Scientist: How does a binder grip a surface where exposed methionines and small hydrophobic residues lie beside charged side chains and open backbone? That is the problem posed by this HPr domain-containing protein from Coriobacteriaceae.

The target sequence is: MVEFTHVVQGRAGLHARPVAEICSFAGSYDGKITLAFSGQTVSTTDVMGVMGLGARQGDELRFSVEGPDEQSTADRLRAKLESCL

The starting minibinder, of 83 residues, is: MTYKEYVKEQLKNISSESLKKELREMIKMTFNRPGMSDEEKIDDIEPVIYLFLLAEKNGVSSSEAIKKTKDGSLEGIIEELEN

In silico complex, binder last:
Amino acid sequence: MVEFTHVVQGRAGLHARPVAEICSFAGSYDGKITLAFSGQTVSTTDVMGVMGLGARQGDELRFSVEGPDEQSTADRLRAKLESCL
Amino acid sequence: MTYKEYVKEQLKNISSESLKKELREMIKMTFNRPGMSDEEKIDDIEPVIYLFLLAEKNGVSSSEAIKKTKDGSLEGIIEELEN
Repeated sequence: MVEFTHVVQGRAGLHARPVAEICSFAGSYDGKITLAFSGQTVSTTDVMGVMGLGARQGDELRFSVEGPDEQSTADRLRAKLESCL
Repeated sequence: MTYKEYVKEQLKNISSESLKKELREMIKMTFNRPGMSDEEKIDDIEPVIYLFLLAEKNGVSSSEAIKKTKDGSLEGIIEELEN
């Protein structure tokens, strides 16, 4: 299991487009990716759950990646988050 | 085209009541985002619309449809819709 955090950079926060990108990334992975914020933890395949977290610029998100190639998957997810969130 | 006009038209393409209910909530969340023009809101919700159209086409939940994406790319959703 690999855990890491990402601080939301964009002024629009966790809005619909990056939610779709994060969820699409997670959907292609043959393992488990979870996202925690503000005392809630959701699967990143739960589009409504991720959107509903309501994170804003400056908020810290905690990701957990568990499964095949989890370190390389976490590295790719972190890079995607830095580009879209 | 206004955001409301765009999403009203897109909702016509979804017959599943459970998908409609979920999509309406996401539409409302985007509508309520401050600081976005109608065109920006349309651009924001568009990938979610594509995902829900994929779910409708395949007769599955949004969670199941998300698993059909290739390499975690939004382009993968679009390709699945076009095939």

Colleague: The binder meets that surface mainly with its second, third and fourth helices and nearby loops. All the structures and effects we discuss are a model's predictions, plausible but untested by experiment.

Scientist: In helix 4, binder Ile66 rests against target Cys23, Ser24 and Thr45. What does I66V do?

Colleague: Predicted affinity is much higher, and this variant becomes the baseline. Val66 keeps target Cys23 and Thr45 and exchanges Ser24 for Gly27, which binder Lys67 now reaches too. Glycine has no side chain, so trimming one carbon from the binder may let the helix settle closer there. Elsewhere, binder Glu22 no longer sits near the like charge of target Asp46.

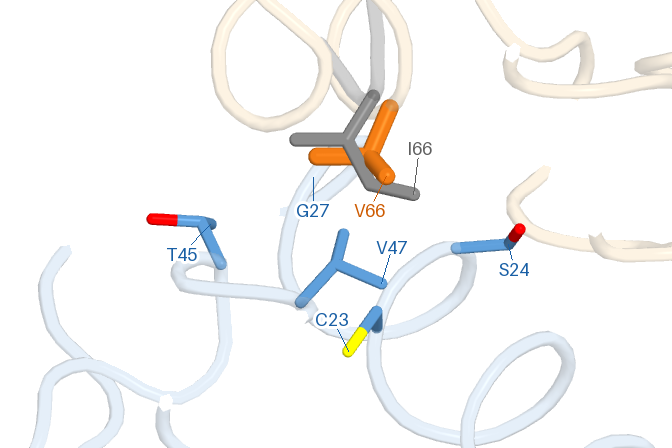
I66V beside target Cys23, Ser24, Gly27 and Thr45, with the old side chain gray, the new one orange and target residues blue. Dashes in these pictures mark polar contacts in a single prediction; a bond that most other predictions lack is treated as absent in the text.

Scientist: In helix 2, binder Glu25 touches target Met48, while Met26 lies against target Val47, Met48 and Met51. What about E25L/M26E?

Colleague: The pair lowers predicted affinity, so the baseline stands. Leu25 still meets target Met48, and Glu26 keeps both methionines but loses Val47. A carboxylate probably suits this greasy patch poorly, though neither replacement is tested alone.

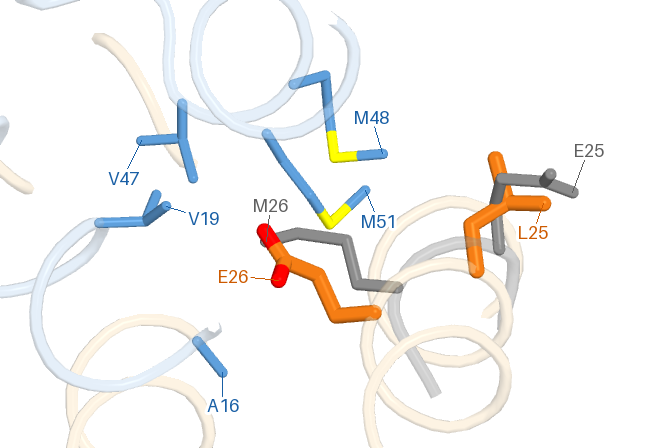
E25L/M26E with target Val47, Met48 and Met51.

Scientist: Binder Glu46, in helix 3, now only grazes target Arg17, and Val66 has the contacts you described. How does E46L/V66M fare?

Colleague: It is dropped, with much lower predicted affinity. Leu46 has no lasting partner. Met66 contacts target Cys23, Ser24 and Val47, giving up Gly27 and Thr45, and binder Leu51 loses target Val47. The longer side chain may undo the close fit of helix 4, but removing an acid near the arginine could also matter.

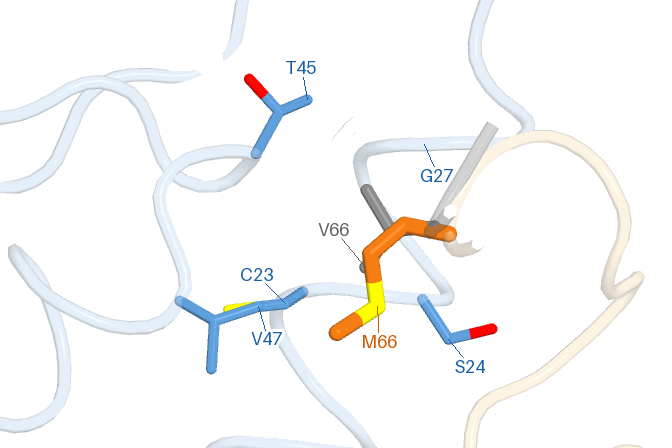
V66M among target Cys23, Ser24, Gly27, Thr45 and Val47.

Scientist: Binder Asn13, in helix 1, makes no persistent contact with the target. What happens with N13F?

Colleague: Predicted affinity is essentially unchanged, and Asn13 stays. The phenylalanine finds no partner either, presumably because it lies too far from the interface.

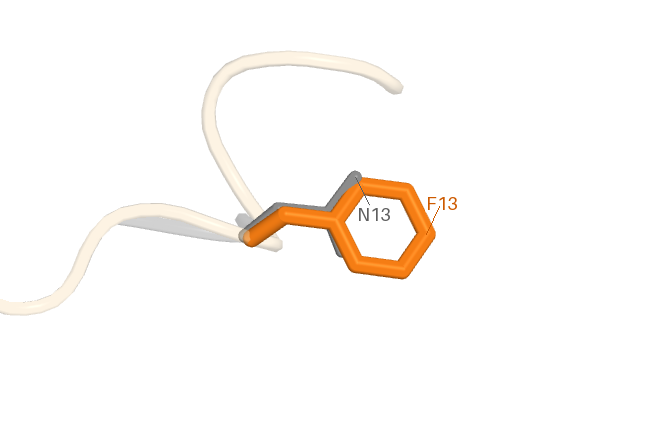
N13F, with no target residue near enough to draw.

Scientist: And I45F/K67N? Binder Ile45 in helix 3 brushes target Ala16, and Lys67 in helix 4 lies over target Gly27.

Colleague: Predicted affinity falls sharply, and neither is kept. Phe45 packs against target Ala16, but Asn67 only skims Gly27 and Thr45. Losing the lysine's long hydrocarbon stem may outweigh the added contact, although the bulky ring could carry its own cost.

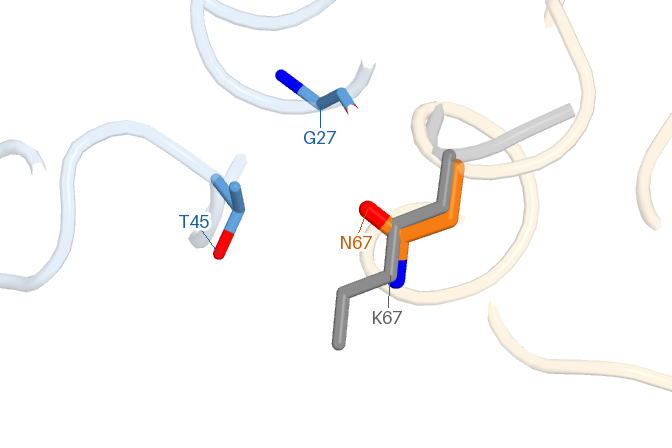
K67N near target Gly27 and Thr45.

Scientist: Back at binder Val66, which sits against target Cys23, Gly27 and Thr45, what does V66A give?

Colleague: Much lower predicted affinity, so valine remains. Ala66 touches target Cys23 and hydrogen-bonds to Ser24 through its own backbone, but loses Gly27 and Thr45. This spot seems to select for size, with alanine too small to fill it and isoleucine, and perhaps methionine, too large to sit as well as valine.

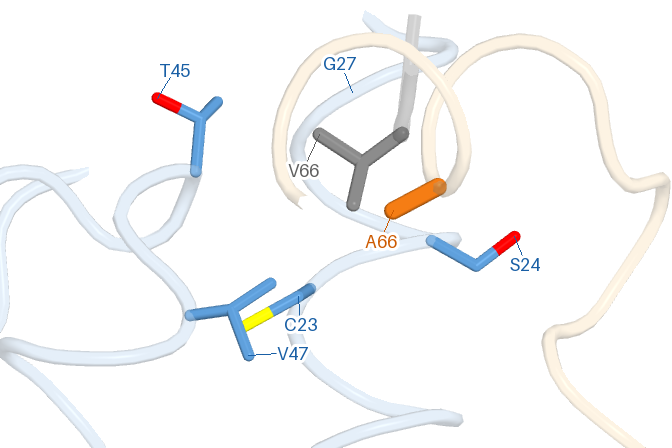
V66A with target Cys23, Ser24, Gly27 and Thr45.

Scientist: Binder Glu22 in helix 2 leans on target Met48, and Ile77 in helix 5 just reaches target Ser24. What of E22R/I77R?

Colleague: That variant has lower predicted affinity and is set aside. Arg22 still leans on target Met48, while Arg77 has no stable contact. Binder Thr69 and Leu74 gain contacts with target Ser24, and binder Leu51 shifts from target Val47 to Ala20. These mixed changes don't clearly explain the loss.

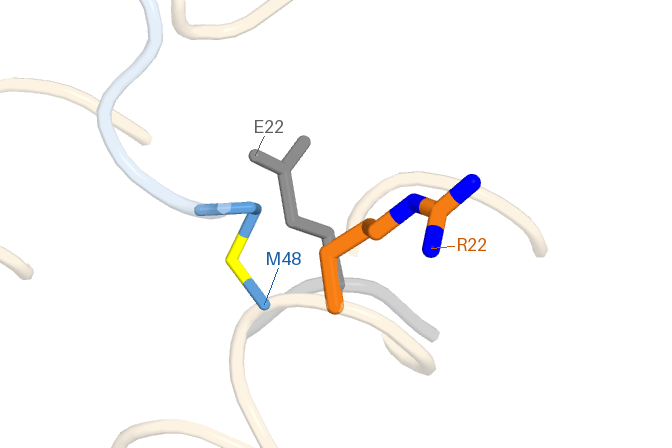
E22R next to target Met48.

Scientist: Also in helix 5, binder Leu74 packs against target Ala20 and Glu21. How does L74W compare?

Colleague: Predicted affinity is lower, leaving the baseline as it is. Trp74 keeps target Glu21 and trades Ala20 for Arg17. The large ring may fit awkwardly between those charged side chains.

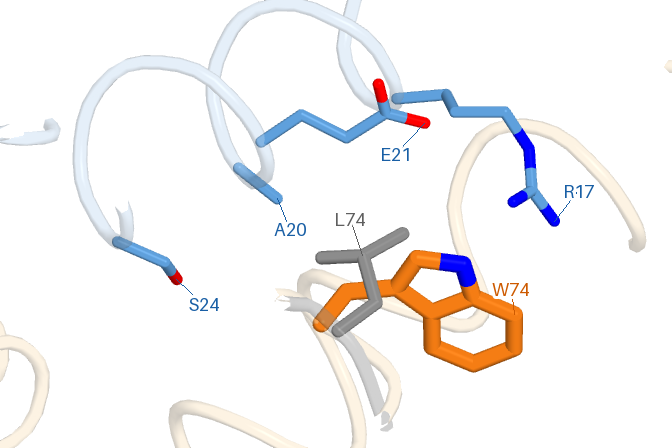
L74W beside target Arg17, Ala20 and Glu21.

Scientist: Binder Asp71, in a loop, has a glancing contact with target Ser28. What does D71T do?

Colleague: It leaves predicted affinity about level and isn't adopted. Thr71 touches the same serine just as lightly, which suggests this edge position contributes little with either residue.

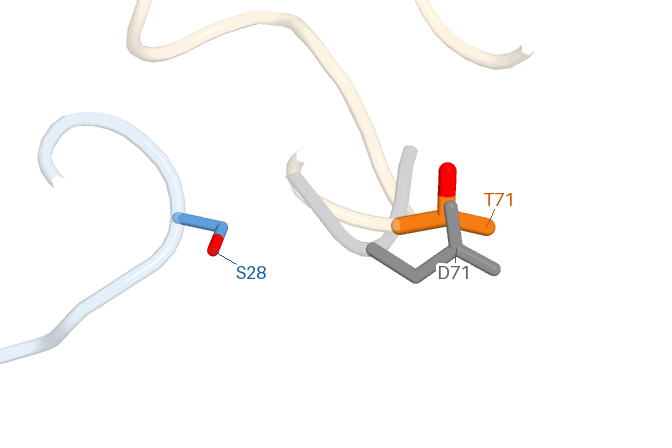
D71T near target Ser28.

Scientist: What about K67A, where the binder's lysine covers target Gly27?

Colleague: Predicted affinity is far lower, so Lys67 is retained. Ala67 hardly reaches the glycine, and a new salt bridge from binder Asp43 to target Arg17 doesn't compensate. This single replacement isolates the lysine's importance. Its methylene groups probably cover the flat surface at the glycine in a way that alanine and asparagine cannot.

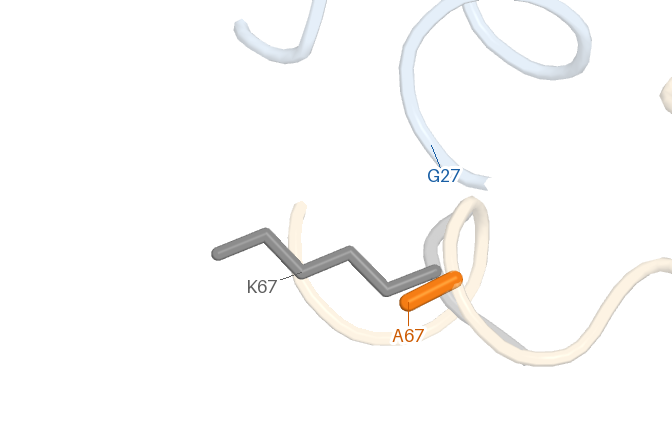
K67A opposite target Gly27.

Scientist: Binder Thr30 in helix 2 lightly touches target Ala16 and Met51, and Ser63 in helix 4 hydrogen-bonds to the backbone of target Thr45. What comes of T30Y/S63K?

Colleague: A large drop in predicted affinity, and both are discarded. Tyr30 packs against target Ala16 and Met51 and bonds to the Ala16 backbone. Lys63 lies against target Asp46, but the Thr45 bond is gone, as is the one from binder Arg33 to the backbone of target Leu14. Losing the serine's bond, crowding by the tyrosine, or both could be responsible.

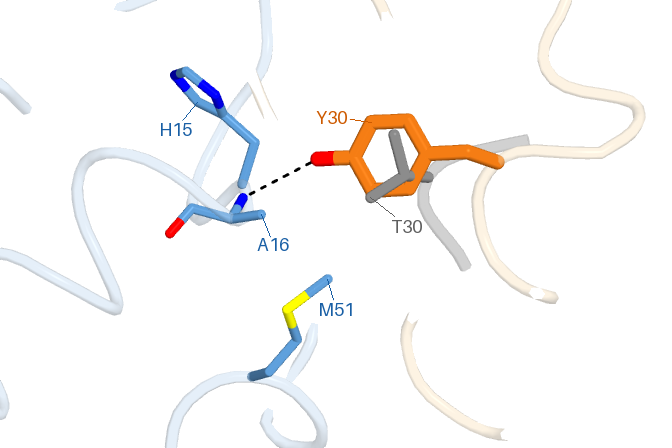
T30Y with target His15, Ala16 and Met51.

Scientist: That loop residue, binder Arg33, bonds to the backbone of target Ala12 and Leu14 and rests on His15. Binder Met26 spans target Val47, Met48 and Met51. How does M26L/R33I turn out?

Colleague: There is no appreciable change in predicted affinity, and the baseline holds. Leu26 keeps the methionine's partners, while Ile33 packs against target Ala12 and His15 without the hydrogen bonds. Nonpolar contact may make up for those bonds, or the two replacements may offset each other.

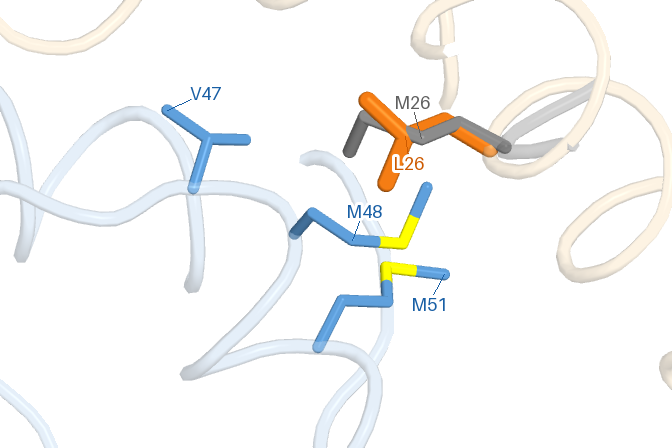
M26L against target Val47, Met48 and Met51.

Scientist: And R33T/G72Q? Besides that same arginine, it changes binder Gly72, a loop residue that skims target Glu21, Ser24, Phe25, Ser28 and Lys80.

Colleague: Predicted affinity comes out lower, so neither carries forward. Thr33 touches only target Ala12. Gln72 packs against target Phe25 and Ser28 and hydrogen-bonds to Ser28 and Arg76. Threonine, unlike isoleucine, loses target His15, which may matter, or the loop may need glycine's backbone freedom.

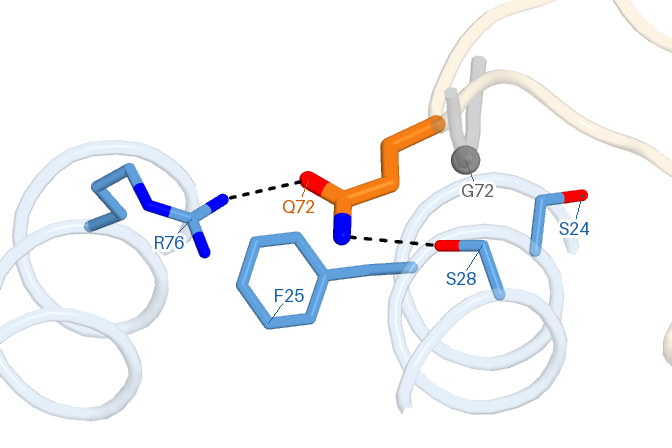
G72Q near target Ser24, Phe25, Ser28 and Arg76.

Scientist: Binder Asp44 in helix 3 nestles against target His15 and Ala16, hydrogen-bonding to His15 and to the backbone of Ala16 and Arg17. With binder Ser63 bonded to target Thr45, what does D44E/S63R do?

Colleague: It makes predicted affinity much lower and is rejected. Glu44 keeps target His15 and the backbone-to-backbone bond with Arg17, but its side chain no longer bonds to the target backbone. Arg63 exchanges the Thr45 bond for a salt bridge with target Asp46. Both longer side chains probably overshoot the backbone groups that the short ones reach, though their shares of the loss can't be separated.

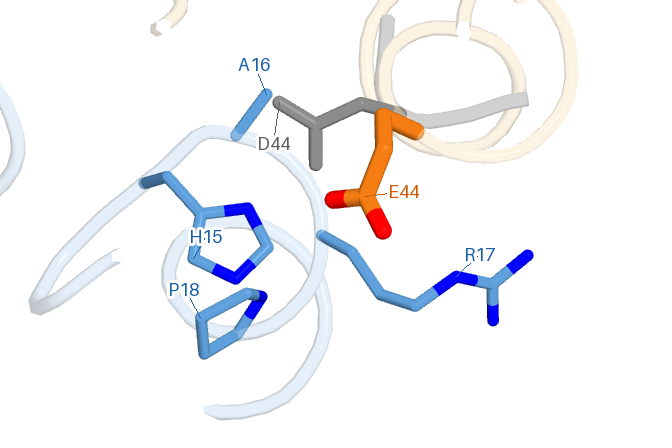
D44E with target His15, Ala16 and Arg17.

Scientist: Binder Ser62 in helix 4 is only faintly in contact with target Val47, as Thr30 is with target Ala16 and Met51. What about T30V/S62M?

Colleague: Predicted affinity is higher, and both replacements join the baseline. Val30 touches its neighbours as lightly as threonine does. Met62 now packs against target Val47, which binder Met26 and Leu51 release, with Leu51 moving to target Ala20. A flexible hydrophobic chain over the valine is a plausible source of the gain, but removing the hydroxyl at position 30 may help too.

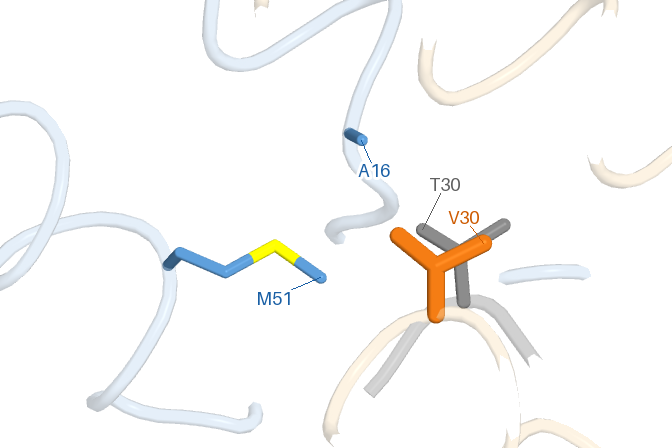
T30V beside target Ala16 and Met51.

Scientist: In this baseline's helix 5, Leu74 only brushes target Arg17 and Glu21, and Ile78 has no regular target partner. How does L74S/I78R do?

Colleague: It raises predicted affinity and becomes the baseline. Ser74 hydrogen-bonds to target Arg17 and Glu21, while Arg78 stays out of steady contact. The backbone of binder Gly72 now bonds to target Ser24 and Lys80, and binder Ile77 meets target Ala20. A small polar residue likely suits this charged spot and lets the helix approach, consistent with tryptophan's poorer result. An indirect contribution from Arg78 remains possible.

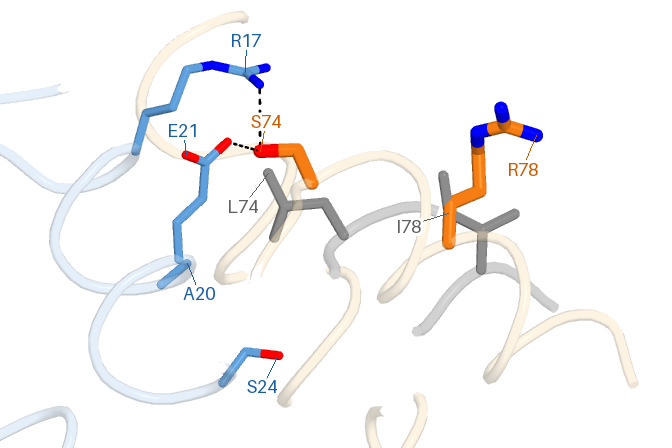
L74S/I78R with target Arg17, Ala20, Glu21 and Ser24.

Scientist: Which design is best overall?

Colleague: The one carrying T30V/S62M/I66V/L74S/I78R. Its predicted affinity is much higher than the starting design's, and its interface is modelled with confidence.

Its sequence is: MTYKEYVKEQLKNISSESLKKELREMIKMVFNRPGMSDEEKIDDIEPVIYLFLLAEKNGVSMSEAVKKTKDGSSEGIREELEN

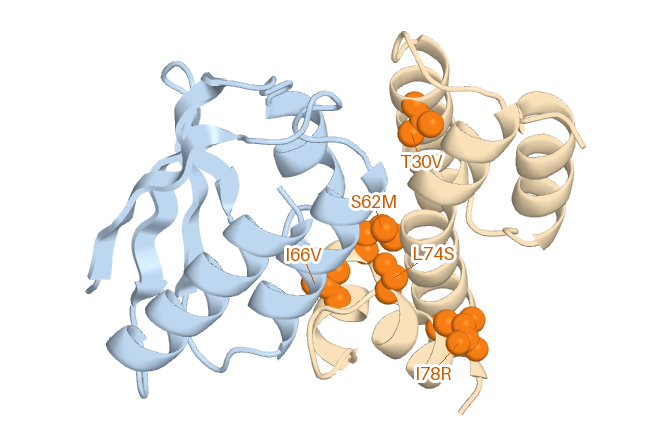
The whole final complex, with the target pale blue, the binder pale orange and side chains that differ from the start as orange spheres.

Scientist: So what does this target want from a binder?

Colleague: The predictions favor a close fit around target Cys23, Gly27 and Thr45, with valine at binder position 66 and lysine's long chain at 67. Single replacements support both. They also favor short polar side chains that bond to target backbone, as binder Asp44 does and Ser63 does in earlier baselines, although that evidence comes from pairs. Binder Asp43 and Glu46 complement target Arg17, while binder Pro47, Val48 and Leu51 cover target Ala16 and Ala20.

Paired variants further suggest hydrophobic residues at binder positions 26 and 62 for the patch of target Val47, Met48 and Met51, and a small hydrogen-bonding residue at 74 for target Arg17 and Glu21. The predictions argue against resizing binder Val66, shortening Lys67 or putting a large ring at 74, and less directly against an acid at 26 or longer side chains at 44 and 63. New contacts often fail to raise predicted affinity when they come at the cost of close packing or bonds to the target's backbone.